# Editing a nanobody against nitrogen regulatory protein P-II

The target was nitrogen regulatory protein P-II from *Leptonema illini*.

Target sequence: MKKIEAYIRPFKLEELKKELLALGVSELRFFPVQEWSEVHVQEFYRGTVFEVDFVTRTVLMLLVEDEAVERVIRVIQNLCSTGSRQESGEGDGRVLVIPVEREVRL

Starting nanobody, numbered sequentially along its chain: EVQLVESGGGLVQAGGSLGLSCSASGLTVDMGLMGWYRQAPGKQREFVARINIIGRLEYADTVKGRFTISRDNAKNTVYLQMNSLKPEDTAVYYCSSRQSATSYYWGQGTLVTVSS

Co-folded model of the target and the binder:
Amino acid sequence: MKKIEAYIRPFKLEELKKELLALGVSELRFFPVQEWSEVHVQEFYRGTVFEVDFVTRTVLMLLVEDEAVERVIRVIQNLCSTGSRQESGEGDGRVLVIPVEREVRL
Amino acid sequence: EVQLVESGGGLVQAGGSLGLSCSASGLTVDMGLMGWYRQAPGKQREFVARINIIGRLEYADTVKGRFTISRDNAKNTVYLQMNSLKPEDTAVYYCSSRQSATSYYWGQGTLVTVSS
Repeated sequence: MKKIEAYIRPFKLEELKKELLALGVSELRFFPVQEWSEVHVQEFYRGTVFEVDFVTRTVLMLLVEDEAVERVIRVIQNLCSTGSRQESGEGDGRVLVIPVEREVRL
Repeated sequence: EVQLVESGGGLVQAGGSLGLSCSASGLTVDMGLMGWYRQAPGKQREFVARINIIGRLEYADTVKGRFTISRDNAKNTVYLQMNSLKPEDTAVYYCSSRQSATSYYWGQGTLVTVSS
């Protein structure tokens, strides 16, 4: 069993949620995160340096069986990636596939 | 062109078993919410069983423990195994597929008659 963590642009959440629900995936968790990175945008205008702080992402989380991982990733990629032409790797987010050793239901 | 074609319907004695198949073309069964519904004469169509994109199964309470949905991705086919059949299971059984929020498909149906 795997946990999928999808870091997506916030405005994609409703469309992705709608499509996953249409495909019968109803146990979804999501929360906002801020991805901080120290990015020096060195624009010298009269000695001034500007710094870009962070970007807001939405994390969508779900548990899947191993055999379903690639199917779910394809759904996420189809809806949340702008393609290979531009900043797709950096600007669109990422998906983590995390092994789950054990689930205990309460 | 999307097609869902049910087969395996027929006449069976109460307490017997029957297996239905739904062959798909123009879509892939593993990328959709696949299901079985049934409609008895004079009744509304009712949910029977579903299998979702992550492999989770759902059954109507009236068939739980007697019916089993499955899929074979290599054959692009969905199955409904029906055991311990009762006369009230008599209906036309329809295969369904939801491939997206806006794409929903139905088969033509296959008749199952359970005699007492």

All structures, and all judgments of whether an edit strengthened, weakened or preserved binding, were computed rather than measured.

## D30S/M31L/I54V

D30S/M31L/I54V was predicted to bind worse than the starting nanobody, which remained the working design. In CDR1, D30 had lain against target R71 and hydrogen-bonded to it through its own backbone, while M31 had touched target R71 and R74. In CDR2, I54 had rested on target V64 and A68. The variant could not be placed reliably, so lost negative charge near the arginines and reduced packing were only possible causes.

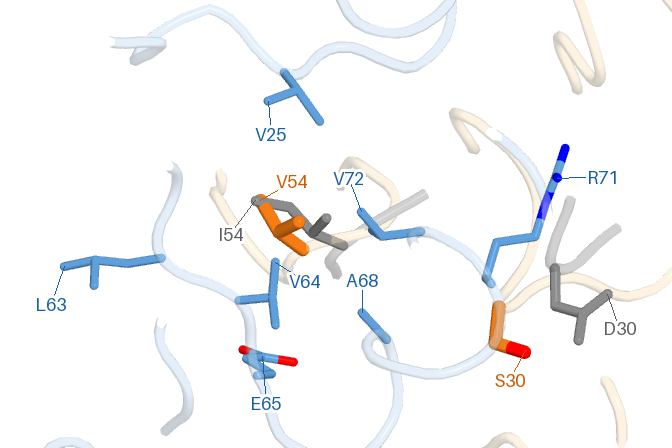
I54V and D30S near target V64, A68 and R71, with old side chains gray, new ones orange and target residues blue. Here and below, any dashes link polar atoms that lie close in one sampled model; the description keeps to bonds found in a majority of the models.

## I53A/I54V/S100T

Following I53A/I54V/S100T, the modelled complex was less stable than that of the working design. Binder I53 had packed against target L23 and V25, its backbone hydrogen-bonding to L23 and R71, whereas S100 in CDR3 had only grazed target E19, A22 and L23. No dependable pose emerged, but trimming two adjacent isoleucines plausibly left a hydrophobic patch underfilled.

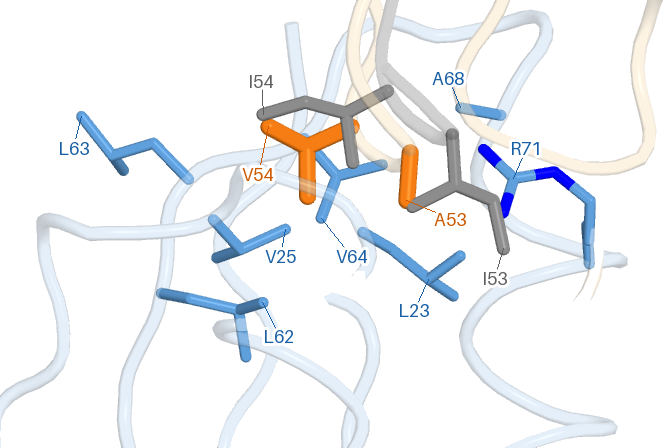
I54V and I53A with target L23, V25, V64 and A68.

## N52D/S100R

The N52D/S100R variant, set against the working design, was a weaker predicted binder, and its placement was uncertain. Binder N52 had sat on target loop residue G24 and hydrogen-bonded to its backbone. Aspartate has a similar shape but lacks the amide's hydrogen-bond donor; either that change or the bulky arginine could have been responsible.

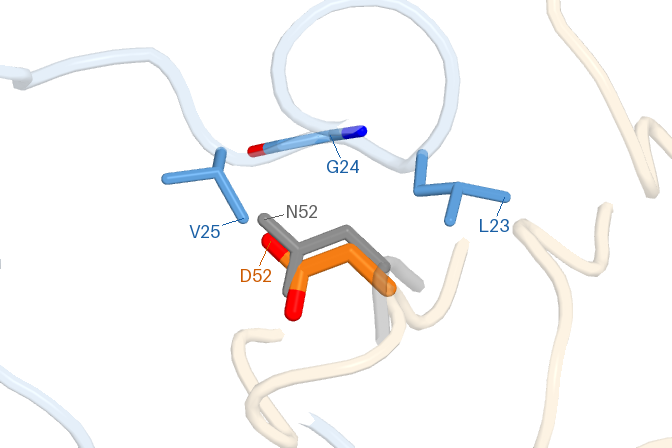
N52D beside target L23, G24 and V25.

## L33T/S100T

Computed affinity following L33T/S100T fell far below that of the working design. L33 in CDR1 had covered target L23 and G24, where a helix gives way to a loop. The shorter, more polar threonine may have covered them poorly, although no trustworthy structure showed this and S100T may have contributed.

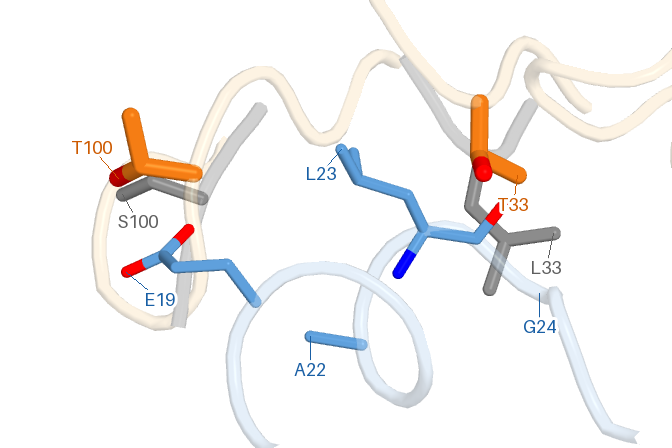
L33T and S100T with target E19, A22, L23 and G24.

## L33Y

Per the model, binding after L33Y moved downward from the working design. This single edit replaced the leucine lying on target L23 and G24 with a larger aromatic side chain. The new contacts were unresolved, but the result suggested that leucine's size and shape suited this surface better.

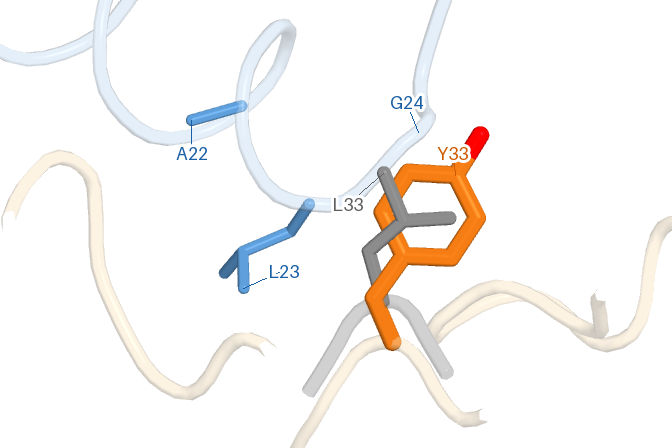
L33Y near target A22, L23 and G24.

## I53S/R98S

With I53S/R98S applied, predicted binding was greatly reduced relative to the working design, and no convincing complex was found. Binder I53 had contacted target L23 and V25, and R98 in CDR3 had leaned on target A22. Two small serines probably supplied too little packing surface, though their effects could not be separated.

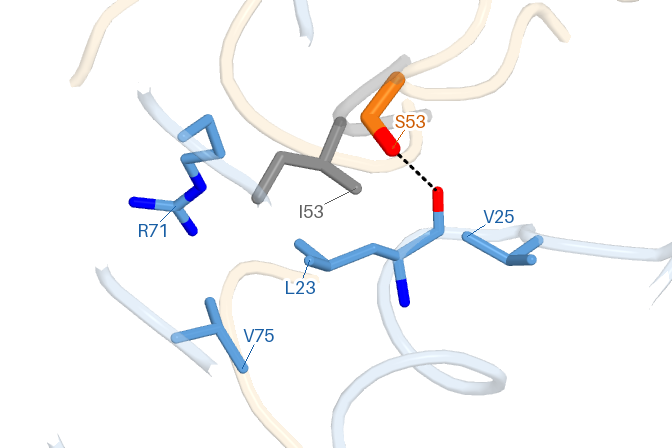
I53S among target L23, V25, R71 and V75.

## T28L/I54L

T28L/I54L was predicted to bind far better than the working design and took its place. Binder residue 54 kept its contact with target V64 but exchanged A68 for V25. Leucine branches farther from the backbone than isoleucine, which may have fitted it better between the two valines. Binder residue 28 made no persistent contact before or after, but an indirect contribution could not be excluded.

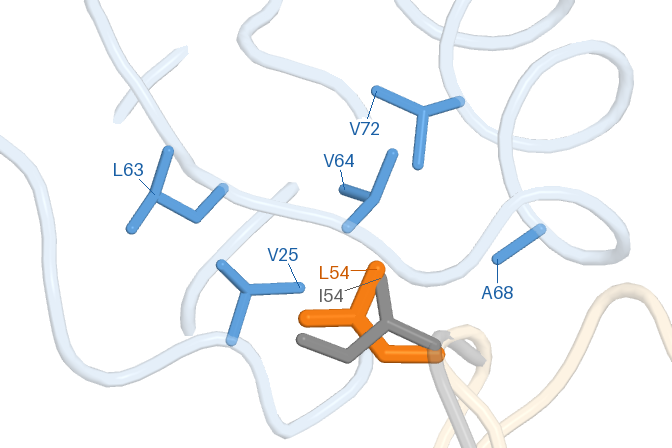
I54L with target V25, V64 and A68.

## N52Y/I53W/S100K

Following N52Y/I53W/S100K, the complex was computed to be much less stable than that of the working design. Binder N52 had bonded to the backbone of target G24, and I53, now packed against target L23 and R71, to that of L23. Such a close approach probably left little room for two large rings, but the pose was uncertain and the lysine's role unknown.

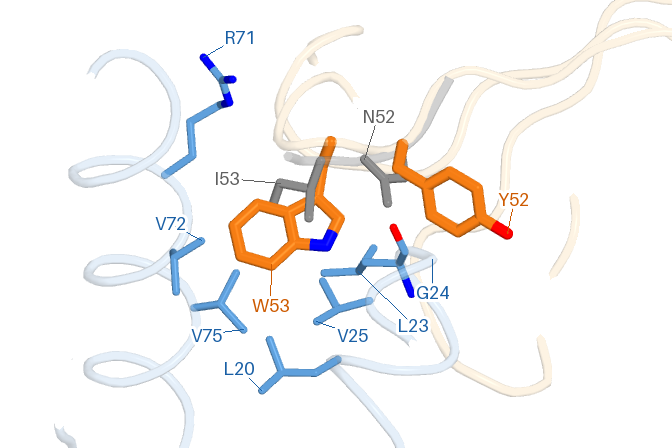
I53W and N52Y, laid onto the earlier design's pose, near target L23, G24 and R71.

## D30R/L33E/S100A

The D30R/L33E/S100A variant was a much weaker predicted binder than the working design and had no reliable pose. It put a positive charge where binder D30 had met target R71, and a carboxylate where L33 had covered target L23 and G24. Charge repulsion and the cost of burying an acid were both plausible penalties.

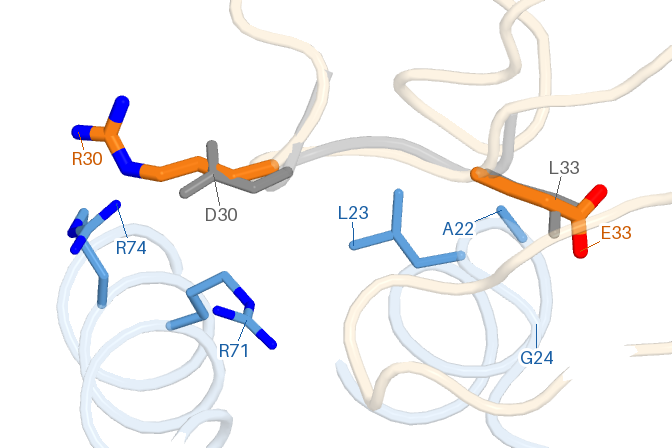
L33E and D30R, superimposed on the earlier design's pose, with target L23, G24, R71 and R74.

## N52R

Predicted affinity following N52R decreased sharply, with the working design as reference. Here the loss belonged to binder position 52 alone. Although the variant's contacts could not be established, arginine was probably too long to reproduce asparagine's close hydrogen bond to the backbone of target G24.

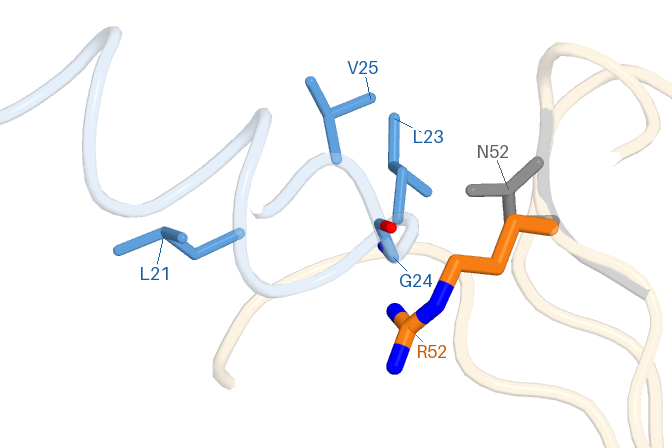
N52R, placed on the earlier design's pose, beside target L23, G24 and V25.

## D30E/L57P/Y104E

Per the model, binding after D30E/L57P/Y104E rose above that of the working design, and all three edits were carried forward. Binder E30 still lay against target R71 but lacked the backbone hydrogen bond of D30. Binder positions 57 and 104 had no lasting target contact in either form. A longer acid may have suited the nearby arginines, but the contacts did not explain the gain.

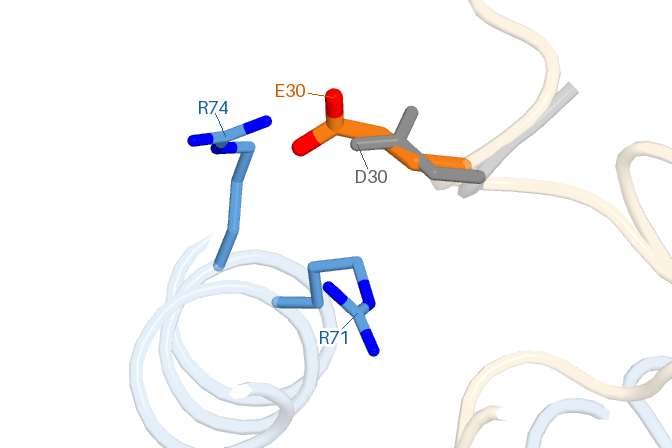
D30E with target R71 and R74.

## S103A

With S103A applied, predicted binding stayed about level with the working design, and the edit was not kept. Neither serine nor alanine at this CDR3 position engaged the target consistently, so the hydroxyl appeared dispensable.

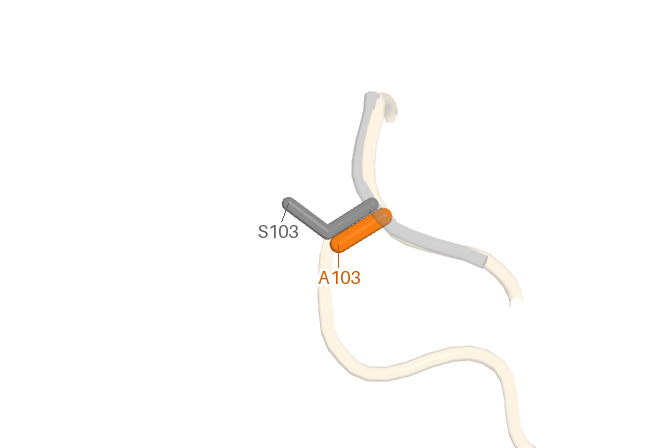
S103A, with no target residue near enough to be drawn.

## I53Y

I53Y was predicted to bind far worse than the working design. Binder I53 had combined packing and backbone hydrogen bonds with both target L23 and R71. Tyrosine gave no credible pose, perhaps because its ring held the two backbones apart. Together with the alanine, serine and tryptophan variants, this suggested a preference for a medium-sized aliphatic side chain.

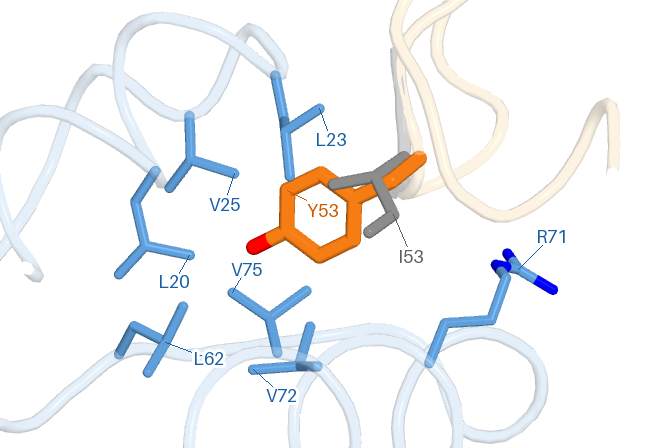
I53Y, overlaid on the earlier design's pose, among target L23, V25, R71 and V75.

## G32L/N52S

Following G32L/N52S, the modelled complex was far less stable than that of the working design. Binder S52 still touched target G24 but lost the hydrogen bond, possibly for lack of reach. Binder L32, like the glycine before it, only brushed target L23. Farther away, binder A101 lost its packing against target K18 and its backbone bond to E19.

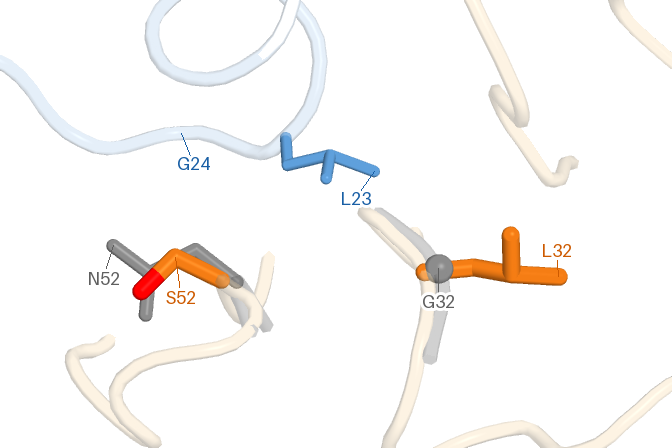
N52S and G32L beside target L23 and G24.

## N52D/R56L

The N52D/R56L variant, set against the working design, was a far weaker predicted binder. Binder D52 stayed against target G24 without hydrogen-bonding to it, consistent with a need for asparagine's donor group. R56L also removed glancing contacts with target L63 and V64, so the aspartate could not be assigned the whole loss.

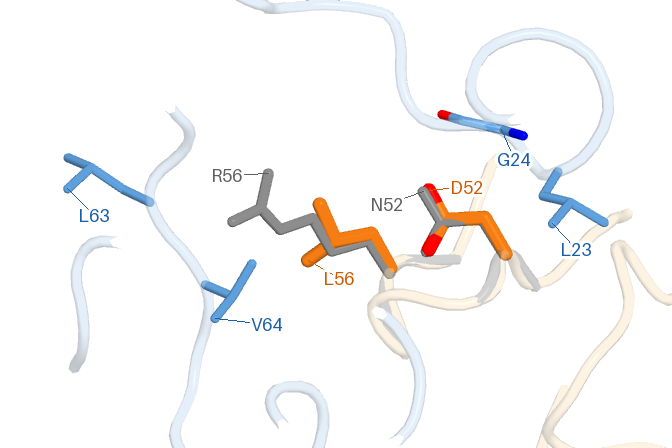
N52D and R56L with target L23, G24, L63 and V64.

## M34E

Computed affinity following M34E increased, and the variant replaced the working design. Residue 34 in CDR1 had no stable target contact before or after, but interactions nearby shifted. Binder E30 gained salt bridges to target R71 and R74, and M31 traded its packing on those arginines for a backbone hydrogen bond to R71. Binder I53 lost its own backbone bond to that residue. The edit therefore seemed to act indirectly, perhaps by repositioning CDR1.

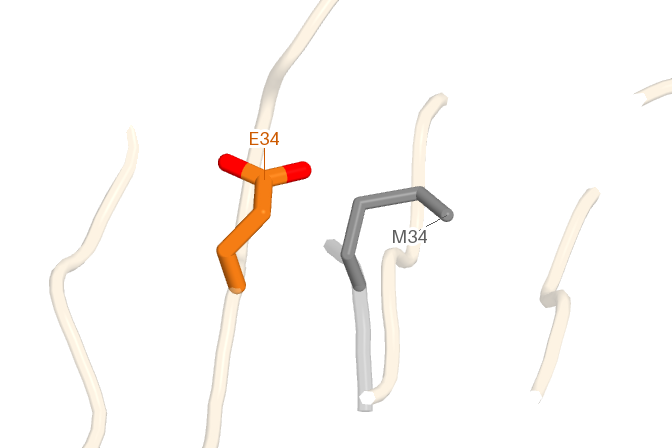
M34E, with no target residue within drawing distance.

## L33S/N52I

Per the model, binding after L33S/N52I dropped steeply relative to the working design. Binder S33 reached target L23 but no longer G24, and I52 touched G24 without a hydrogen bond. Binder E30 lost both salt bridges, and the nanobody's own R71 came close to the like-charged target R71. A restored backbone bond from I53 to target R71 and new packing of R56 against target E65 apparently did not compensate.

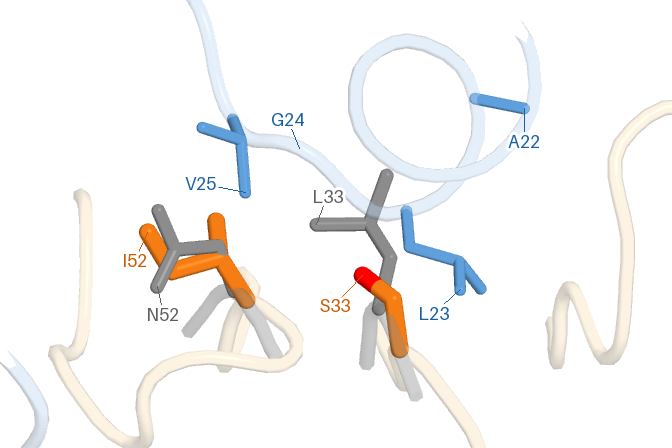
N52I and L33S near target A22, L23, G24 and V25.

## N52L/Q99D

With N52L/Q99D applied, binding was expected to be much weaker than in the working design, and the pose was unresolved. Leucine's side chain could not replace the hydrogen bond from binder N52 to target G24. The backbone of binder Q99 had bonded to target R71, and aspartate may have disturbed that part of CDR3 as well.

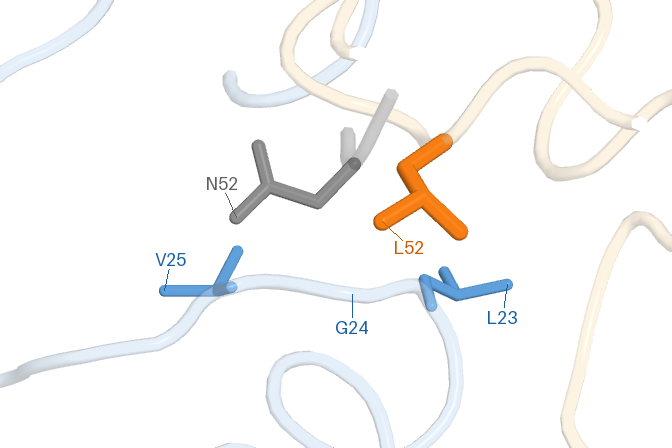
N52L with target L23, G24 and V25.

## T28L/D30E/M34E/I54L/L57P/Y104E: the resulting design

The best design overall was the M34E variant, which carried six accumulated edits and was predicted to bind far better than the starting nanobody, with a confidently modelled interface.

Final sequence: EVQLVESGGGLVQAGGSLGLSCSASGLLVEMGLEGWYRQAPGKQREFVARINILGRPEYADTVKGRFTISRDNAKNTVYLQMNSLKPEDTAVYYCSSRQSATSEYWGQGTLVTVSS

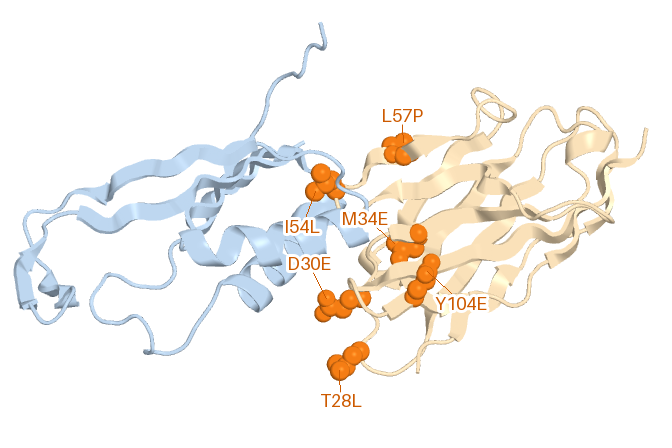
The whole final complex, with the target pale blue, the binder pale orange and side chains that differ from the start as orange spheres.

## What the target favored

The predictions favored a close fit around target L23, G24 and V25. On the binder, this meant asparagine at 52 to bond with the G24 backbone, leucine at 33 and isoleucine at 53. Every variant altering one of these fared worse, including the single edits L33Y, N52R and I53Y. Leucine at 54 packed against target V25, L62 and V64 and made a backbone bond to E65, although its benefit was never separated from that of T28L.

Opposite target R71 and R74, the predictions favored an acid at binder position 30, where glutamate formed salt bridges once E34 was present. CDR3 added hydrogen bonds involving backbone atoms, from R98, Q99 and A101 to target A22, R71 and E19, respectively.

The predictions disfavored aromatic rings at binder positions 33 and 53 and every tested replacement of N52. On the weaker evidence of combined edits, they also argued against small or polar residues at 33 and 53, valine at 54, and a positive charge facing the target's arginines.